The binder covers a mostly helical surface on a four helix bundle protein from a Gemmatimonadaceae bacterium. Three stretches of the target meet there: a partly hydrophobic segment near the N terminus, a charged loop with its flanking helix ends, and a C-terminal helix with its tail. The binder is an antibody Fv, made of a heavy and a light variable domain.

Target sequence: MADFRKLLVWQRAHEFNIRVSRVATGIRGAQYMSLRSQMARAAASIPANLVEGRRQKTDRQFATYVRISVNSSSELEYHLLTARDLGALSTREFDSLVAELEEIRRMLAGLLRTLESTAHYLAPKLEAGS

Starting design: VH: QVQLQQSGAELVRPGTSVKISCKASGYTFSDYFLGWVKQRPGHGLEWIGDILALVGLINYNEKFKGKATLTADTSSSTAYMQLSSLTSEDSAVYFCATVTYGGQYWGQGTTLTVSS VL: DIQMTQSSSSFSVSLGDRTTITCKASEDLDGYLAWFQQKPGNAPRLLISGASTLQTGVPSRFSGSGSGKDYTLSITSLQTEDVATYYCQQLNSGSRTFGGGTKLEIK

Predicted complex (target, then binder):
């Protein structure tokens, strides 16, 4: 059994990725092809980088992948906003998706802070990440 | 005020399992790693593993994979360590510990005696 | 796992003297190293984090240094309350391995 499956943040990010993929599929029209692709890619990047990061041998290495997940969460929010403002996504669905994304981002930020700071022991060495 | 309160001493037979608890108070339990340390007389300290409940991250010392199982219950702010297939080598004092913004905090230790 | 070696299990020093305790890692720690003090019957106490960062409430006679694989805890002007066992711990990986400990005694 793969260890990443026990991560609560991965479980939520994976479920969210599936939800966003379904939402993207529901956006019809050739004019939205790039938007759908970018939404799906950014959403999948979040849990995928947690999977890769969990396999790393050091907290510092794991943190580099968690940072990619954090960055992808911001990119996804932009695509969701674009979809709403183009009329491809309702305000109600947008609000629901962003609320879940914000919870996932909070968990990612907490994980990243803890991994990078090693607040237990090594604060001066990790000042660049604070 | 941060406190870590561990369950009491255990006297158990070889081949059984035991579950030691560490109840936290005075800080946001899920936001910080909670670690476990073994101390046998003459063997110093051994890090067993830790858990970050916020994200469900659990790390183990390879020596303790299969021996120790770490869990946490965020609703009660309690971390647990289960030790399985006990032998006399598992007889030790076990500590839980955490580091928060306020400093480092340790439980009082739980003495485990595995006796035939 | 990263292996941590403290070469001396114990040694004796005189009050007021300078003492050093060494710790060697099997892999580069990049400064992710902590030092602990433990007196009999008590939990360990964190003294130094980040190889050299003194923790609040720890006397200034304690200091840490080192880089790469080699780290040192120094105690200047040894006091009676410094009689304890000292452990290093690596924090550069998830295994967070302790050294075997060095017991400090007064001559």
């Amino acid at each position: 059994m793969a260890d990443f499956r026990k991560l609560l943040v991965w479980q939520r990010a994976h479920e969210f990725n599936i939800r966003v993929s379904r939402v993207a599929t529901g956006i019809r029209g050739a004019q939205y092809m790039s938007l759908r692709s970018q939404m799906a890619r950014a959403a999948a990047s979040i849990p995928a980088n947690l999977v890769e990061g969990r396999r790393q041998k050091t907290d510092r290495q794991f943190a580099t992948y968690v940072r990619i997940s954090v960055n992808s969460s911001s990119e996804l929010e932009y695509h969701l906003l674009t979809a709403r403002d183009l009329g491809a996504l309702s305000t109600r669905e947008f609000d629901s998706l962003v609320a879940e994304l914000e919870e996932i981002r909070r968990m990612l930020a907490g994980l990243l802070r803890t991994l990078e700071s090693t607040a237990h022991y090594l604060a001066p060495k990790l000042e660049a990440g604070s | 005020q941060v406190q870590l309160q561990q369950s009491g001493a255990e006297l158990v037979r070889p081949g059984t399992s035991v579950k030691i608890s560490c109840k936290a108070s005075g800080y946001t339990f899920s936001d910080y790693f909670l670690g476990w340390v073994k101390q046998r007389p003459g063997h110093g300290l051994e890090w067993i593993g830790d858990i970050l409940a916020l994200v469900g991250l659990i790390n183990y010392n390879e020596k303790f994979k299969g021996k120790a199982t770490l869990t946490a219950d965020t609703s009660s702010s309690t971390a647990y360590m289960q030790l399985s297939s006990l032998t006399s080598e598992d007889s030790a004092v076990y500590f839980c510990a955490t580091v928060t913004y306020g400093g480092q905090y340790w439980g009082q230790g739980t003495t485990l005696t595995v006796s035939s | 796992d990263i292996q941590m070696t403290q070469s001396s299990s114990s040694f004796s020093v005189s009050l007021g003297d300078r003492t050093t305790i060494t710790c060697k890692a099997s892999e580069d720690l990049d400064g992710y190293l902590a030092w602990f003090q433990q007196k009999p019957g008590n939990a360990p106490r964190l003294l130094i984090s980040g190889a050299s960062t003194l923790q609040t409430g720890v006397p200034s006679r304690f200091s840490g240094s080192g880089s790469g694989k080699d780290y040192t805890l120094s105690i200047t002007s040894l006091q009676t309350e410094d009689v304890a066992t000292y452990y290093c711990q690596q924090l550069n990986s998830g295994s967070r391995t302790f050294g075997g400990g060095t017991k400090l005694e007064i001559k």

All structures and outcomes here are computed from a structural model, so they are plausible predictions that no measurement has confirmed. Numbering runs sequentially along each chain and follows no antibody scheme.

At the start, heavy CDR-H2 lays Val55 against target Val9, Met107 and Leu111, and Leu57 against target Leu7, Arg54 and Phe62. Light Asp30 and Arg96 form salt bridges with target Arg60 and Asp59, respectively, while residues from both chains surround target Tyr121. Each variant is built from and compared with the incumbent, the best design so far.

## Variant 1: heavy G56W and L57W

Heavy G56W and L57W, neighbours in CDR-H2, are together expected to hurt badly. In the incumbent, heavy Gly56 only grazes target Lys6, Leu7 and Leu8, while heavy Leu57 rests against target Leu7, Arg54 and Phe62. With two tryptophans, the model finds no reliable placement for the antibody, so there are no new contacts to read. The large rings may crowd the site, or the loop may need the backbone freedom of glycine. The starting design remains the incumbent.

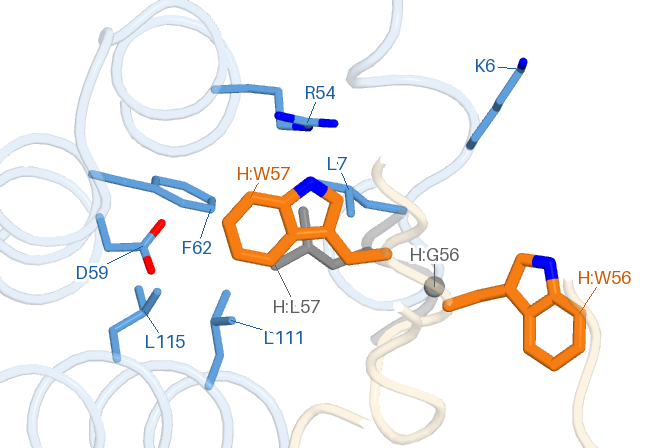
Heavy G56W and L57W beside target Lys6, Leu7, Arg54 and Phe62, with old side chains in gray, new ones in orange and target residues in blue. Here and below, any dashes link polar atoms that lie close in one sampled model; the text follows the consensus of the predictions, so the two can differ.

## Variant 2: heavy L52H and light G50D

Pairing heavy L52H in CDR-H2 with light G50D in CDR-L2 is expected to hurt severely. Heavy Leu52 lies against target Thr114 beforehand, and light Gly50 just reaches target Leu122. The variant yields no trustworthy complex. Histidine may fit the leucine's space poorly, and aspartate brings a charge near a hydrophobic target residue, but the two effects cannot be separated. Neither substitution is kept.

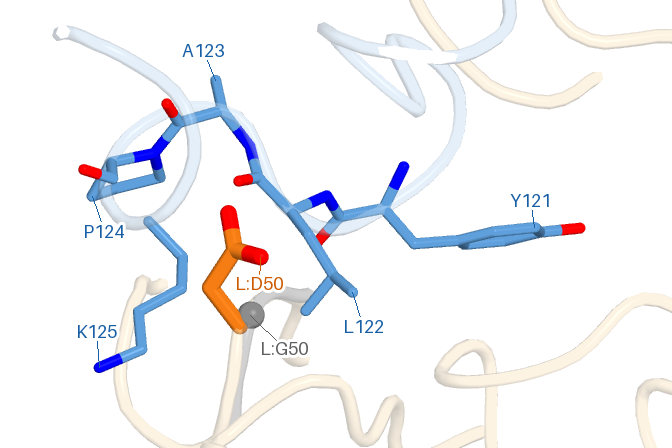
Light G50D, laid onto the earlier design's pose, near target Tyr121, Leu122, Ala123, Pro124 and Lys125.

## Variant 3: heavy Q104M

Heavy Q104M, in CDR-H3, is expected to make little difference. Glutamine and methionine both make only glancing contact with target Tyr121. The more hydrophobic side chain gains no real packing, which probably explains the flat result, and the incumbent stands.

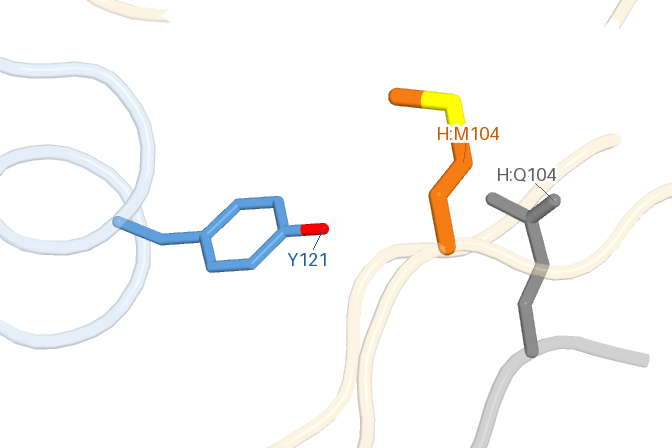
Heavy Q104M next to target Tyr121.

## Variant 4: heavy F33K

On its own, heavy F33K in CDR-H1 is expected to help. The phenylalanine sits against target Thr114 and His120. The lysine keeps the first contact and loses the second, and the antibody shifts on the target.

Lysine can pack with its aliphatic stem while leaving its charged tip exposed, so it may let the antibody settle more favorably than a rigid ring does. No new contact appears at this step to explain the gain, however. This variant becomes the incumbent.

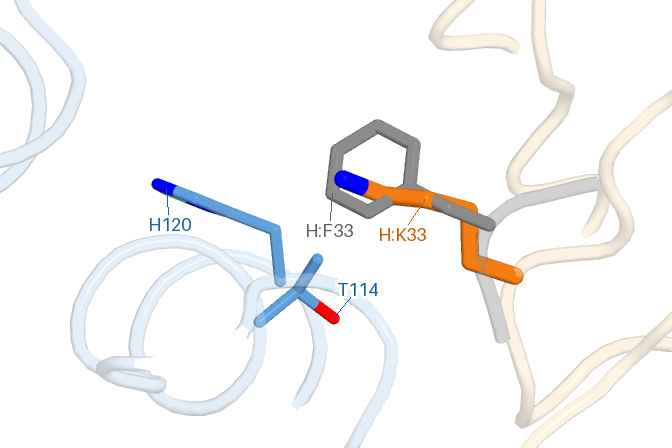
Heavy F33K with target Thr114 and His120.

## Variant 5: light D30E and L91Y

Light D30E in CDR-L1 and light L91Y in CDR-L3 are expected to help as a pair. Light Glu30 preserves the salt bridge to target Arg60 with a side chain one methylene longer. Light Leu91 only brushes target Thr118 and Ala119 in the incumbent, whereas the tyrosine packs against target Thr118, Tyr121 and Leu122. Elsewhere, light Glu27 gains a salt bridge to target Lys57.

Fuller packing, the acid's longer reach and the added charge pair could each contribute, so neither substitution can take the credit alone. Both pass into the new incumbent.

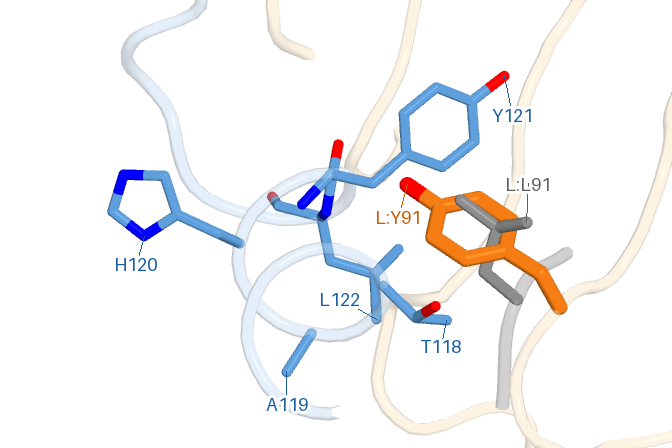
Light L91Y alongside target residues Thr118 through Leu122.

## Variant 6: light Y32E and Y91S

Light Y32E in CDR-L1, combined with light Y91S, is expected to neither help nor hurt. At light position 32, packing against target Arg60 gives way to a salt bridge with it. Light Ser91 loses the tyrosine's packing and only skims target Thr118.

The pose moves as well. Heavy Leu54 now meets target Met107, while light Leu46 leaves target Tyr121 and light Asn92 loses its hydrogen bond to target Arg60. These gains and losses may roughly cancel. The incumbent is unchanged.

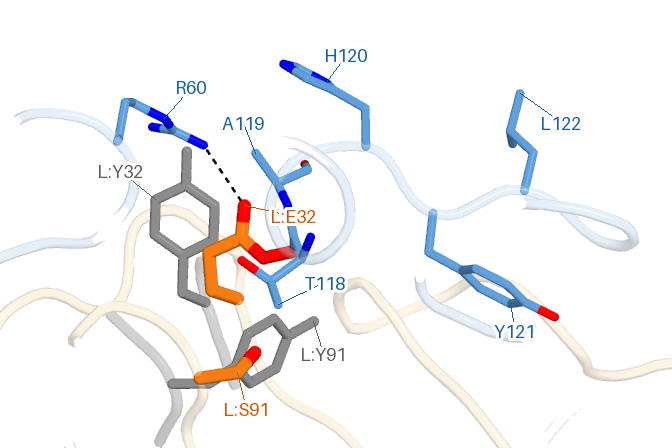
Light Y32E and Y91S with target Arg60, Thr118, Tyr121 and Leu122.

## Variant 7: heavy A53M and light Q89V

The combination of heavy A53M in CDR-H2 and light Q89V in CDR-L3 is expected to hurt. Despite its length, heavy Met53 has only the same marginal contact with target Leu8 as alanine. Light Gln89 lightly touches target Tyr121, while valine has no consistent contact with the target.

Heavy Asp31 gains a backbone hydrogen bond to target Arg113, but the bond from light Asn92 to target Arg60 is lost. The light-chain losses may outweigh that gain, although the cause is not isolated. Both substitutions are dropped.

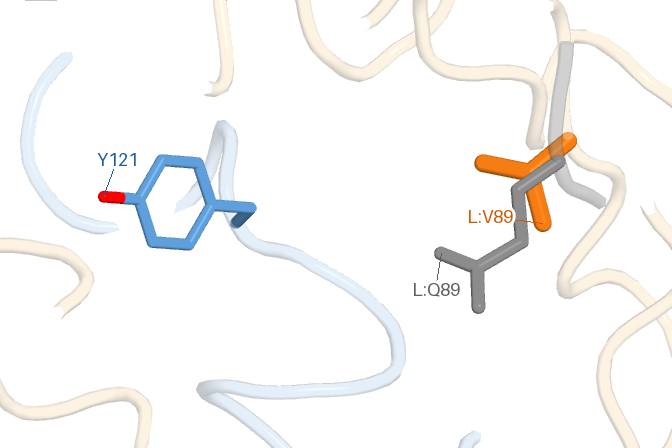
Light Q89V near target Tyr121.

## Variant 8: heavy V55I and light Y32P

Heavy V55I with light Y32P is expected to hurt greatly. In the incumbent, heavy Val55 forms a main-chain hydrogen bond with the backbone of target Leu8 and nestles among target Val9, Met107 and Leu111. Light Tyr32 leans on target Arg60.

The variant cannot be placed with confidence. Isoleucine's extra carbon could overfill a snug site and disturb the backbone pairing, while proline removes the aromatic ring and could distort CDR-L1. Either might be responsible, and the incumbent stays.

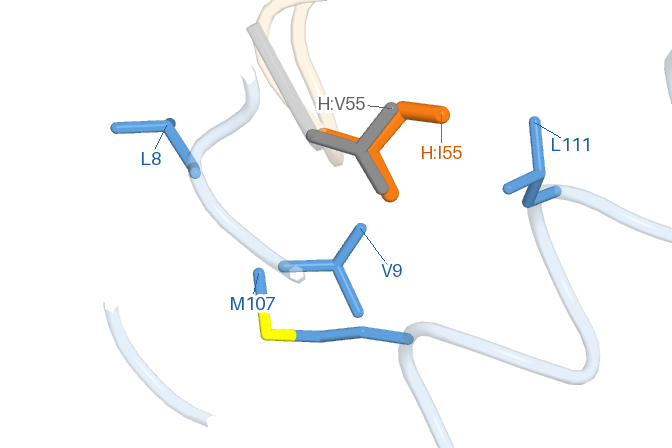
Heavy V55I among target Leu8, Val9, Met107 and Leu111.

## Variant 9: heavy A53I and L57D

Within CDR-H2, heavy A53I and L57D are expected to hurt by a wide margin. Heavy Ile53 loses alanine's faint contact with target Leu8. Heavy Asp57 still touches target Leu7 and replaces leucine's packing against target Arg54 with a salt bridge. The bridge from light Glu27 to target Lys57 disappears.

A new salt bridge need not be a net gain. In a partly hydrophobic site, stripping water from a carboxylate can cost more than the pairing returns. That may apply here, though the isoleucine could share the blame. The variant is set aside.

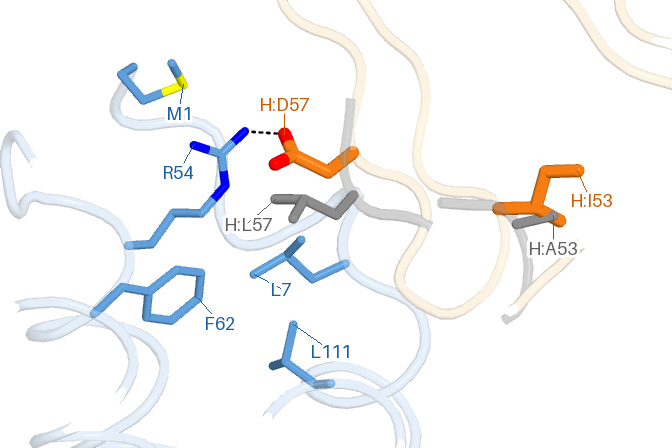
Heavy L57D and A53I with target Leu7, Arg54, Phe62 and Leu111.

## Variant 10: light G50S and L54V

From light G50S and L54V, both in CDR-L2, no appreciable change is expected. Light Ser50 just reaches target Ala119, where glycine has no stable contact, and light position 54 has no lasting contact with either side chain. Both seem too peripheral for these modest changes to matter, and neither is carried forward.

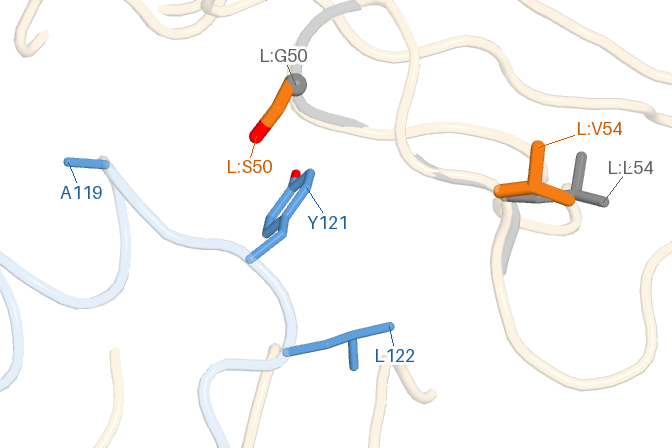
Light G50S and L54V with target Ala119, Tyr121 and Leu122.

## Variant 11: heavy L57E and light Y91L

Heavy L57E and the reversion light Y91L are together expected to hurt considerably. Where heavy Leu57 packs against target Leu7 and Arg54, glutamate contacts target Leu7 and Phe62 and forms a salt bridge with target Arg54. It also comes close to the like charge of target Asp59. Of the tyrosine's packing partners, light Leu91 keeps only target Leu122.

The antibody shifts, bringing heavy Tyr101 onto target Ser117 and light Tyr32 onto target Ala123 and Pro124. As in variant 9, an acid at heavy position 57 finds the arginine, yet the design fares much worse. Charge burial is a plausible shared cause, perhaps compounded here by repulsion. The incumbent holds.

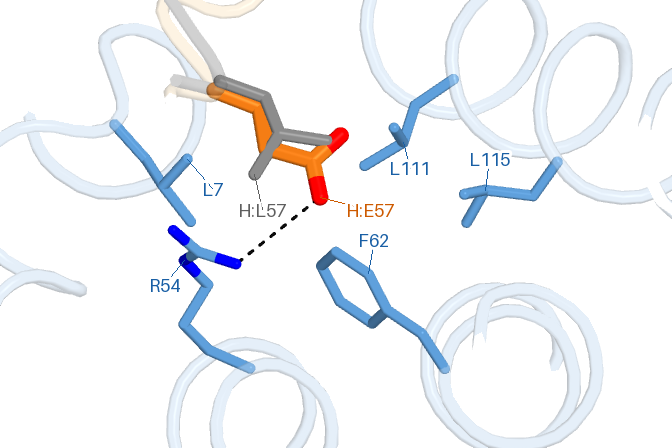
Heavy L57E beside target Leu7, Arg54, Phe62, Leu111 and Leu115.

## Variant 12: light Q55E and Y91L

Light Q55E in CDR-L2, paired with light Y91L, is expected to be about neutral. Neither residue at light position 55 holds a steady contact with the target. Light Leu91 packs against target Ala119 in place of Thr118, Tyr121 and Leu122. Heavy Leu54 picks up target Met107, and light Glu27 loses its bridge to target Lys57.

Leucine at light position 91 is tolerated here, which points to heavy L57E as the likelier problem in variant 11. It also cautions against crediting the tyrosine alone in variant 5. The incumbent is retained.

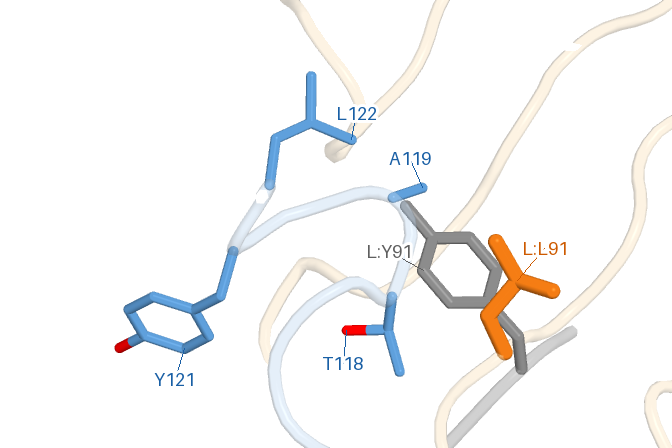
Light Y91L with target Thr118, Ala119, Tyr121 and Leu122.

## Variant 13: light R96K

The single substitution light R96K, in CDR-L3, is expected to hurt. The incumbent's arginine grazes target Tyr121, and the lysine grazes target Thr118. Heavy Val99 gains packing with target Leu122, as does light Tyr91 with target Ala119 and His120.

These contacts do not explain the decline. Since both residues are positive, arginine's shape or broader hydrogen-bonding capacity may matter. It pairs with target Asp59 in the starting design, though not in this incumbent. Light Arg96 stays.

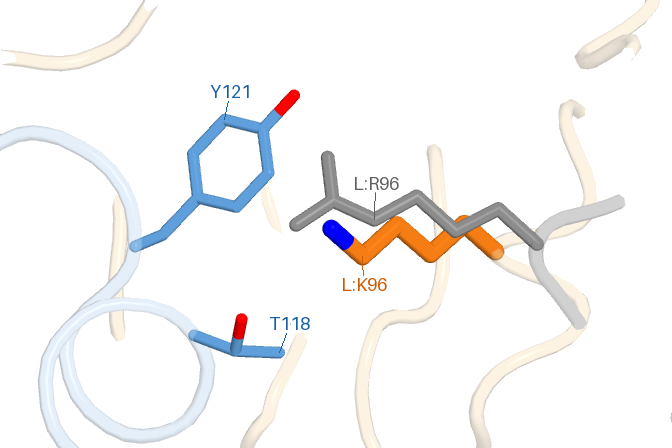
Light R96K near target Thr118 and Tyr121.

## Variant 14: light G50M and G94I

Replacing two glycines, through light G50M in CDR-L2 and light G94I in CDR-L3, is expected to help. Light position 50 has no stable target contact before or after. Light Gly94 only skims target Lys57 and Asp59, whereas isoleucine lies along target Lys57, Thr58 and Asp59 and makes a backbone-to-backbone hydrogen bond with that lysine. The salt bridge from light Glu27 to target Lys57 is lost.

A branched side chain may steady CDR-L3 while adding surface against the target loop. The contacts suggest light Ile94 as the source of the gain, but no variant tests it alone. The new incumbent carries both substitutions.

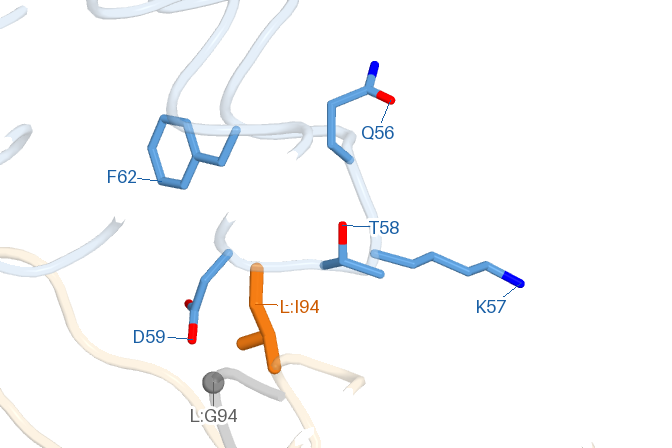
Light G94I beside target Gln56, Lys57, Thr58, Asp59 and Phe62.

## Variant 15: light Q55M

Light Q55M is expected to leave the design much as it is. Glutamine makes slight contact with target Tyr121 and Leu122, and methionine equally slight contact with target Tyr121 and Pro124. Together with variant 12, this suggests a tolerant position at the rim of the interface. The substitution is not adopted.

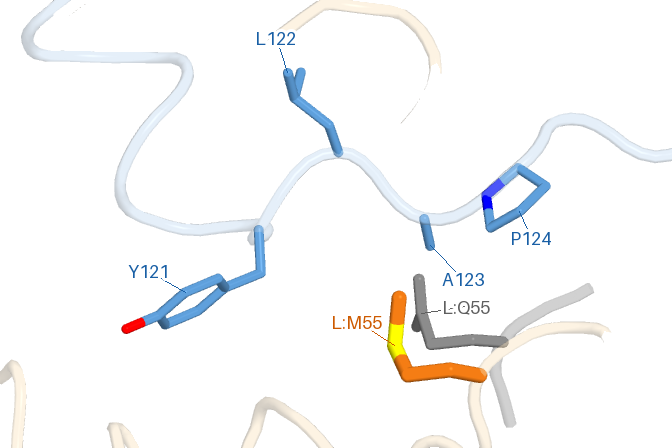
Light Q55M near target Tyr121, Leu122, Ala123 and Pro124.

## Variant 16: heavy D31S and L57K

Heavy D31S in CDR-H1 and heavy L57K in CDR-H2 are expected to hurt sharply. In the incumbent, heavy Asp31 only brushes target Arg113 and Thr114, while heavy Leu57 is seated against target Leu7, Arg54 and Phe62. No dependable pose emerges for the variant. Lysine would put a positive charge in a largely hydrophobic site next to an arginine, a likely penalty, although losing the aspartate may also count. Neither substitution is kept.

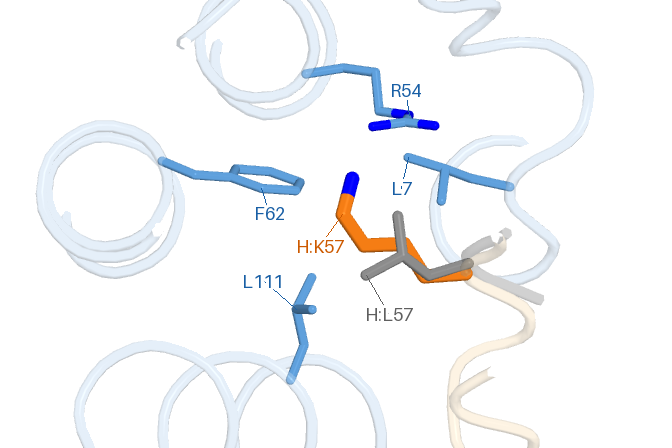
Heavy L57K, laid onto the earlier design's pose, with target Leu7, Arg54, Phe62 and Leu111.

## The resulting design

The best design overall is variant 14, which carries heavy F33K and light D30E, G50M, L91Y and G94I. Together these are expected to help greatly relative to the start, and the interface is modelled with confidence.

Final design: VH: QVQLQQSGAELVRPGTSVKISCKASGYTFSDYKLGWVKQRPGHGLEWIGDILALVGLINYNEKFKGKATLTADTSSSTAYMQLSSLTSEDSAVYFCATVTYGGQYWGQGTTLTVSS VL: DIQMTQSSSSFSVSLGDRTTITCKASEDLEGYLAWFQQKPGNAPRLLISMASTLQTGVPSRFSGSGSGKDYTLSITSLQTEDVATYYCQQYNSISRTFGGGTKLEIK

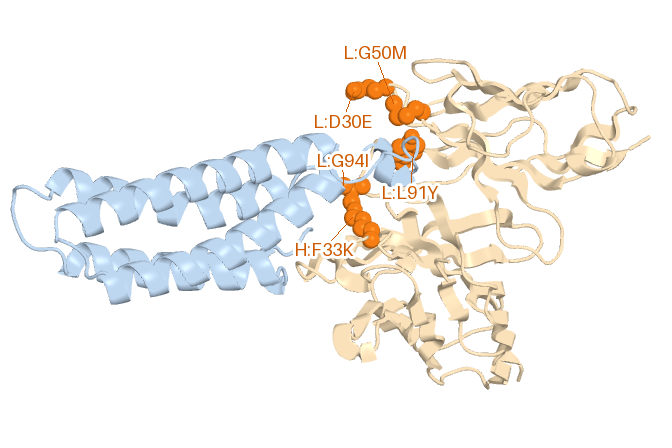
The whole final complex, with the target in pale blue, the binder in pale orange and side chains that differ from the start as orange spheres.

## What this target wants

The predictions favor a compact, aliphatic heavy CDR-H2. Heavy Val55 bonds to the backbone of target Leu8 and packs among target Val9, Met107 and Leu111. Heavy Leu52 covers target Leu111 and Thr114, and heavy Leu57 meets target Leu7, Arg54 and Phe62. Hydrogen bonds to that arginine come from heavy Asn59 and the backbone of heavy Ile58.

Around the charged loop, the model favors complementary charges and close backbone contact. In the final complex, heavy Lys33 and light Arg96 both pair with target Asp59. Target Arg60 takes a salt bridge from light Glu30, packing from light Tyr32 and a hydrogen bond from light Asn92, while light Ile94 lies along target Lys57 to Asp59. Target Tyr121 is held by the hydrophobic and aromatic side chains of heavy Val99 and light Phe36, Leu46 and Tyr91, with a hydrogen bond from light Gln89. Light position 91 appears to accept smaller residues too, and the changes tried at heavy 104 and light 54 and 55 offer little.

The predictions disfavor lysine at light position 96 and, most consistently, charge or great bulk at heavy position 57, even when a salt bridge forms. Every variant that alters heavy CDR-H2 is expected to hurt. Each carries two substitutions, so individual blame is uncertain, but the pattern favors keeping that loop's hydrophobic fit and seeking gains around the target's charged loop.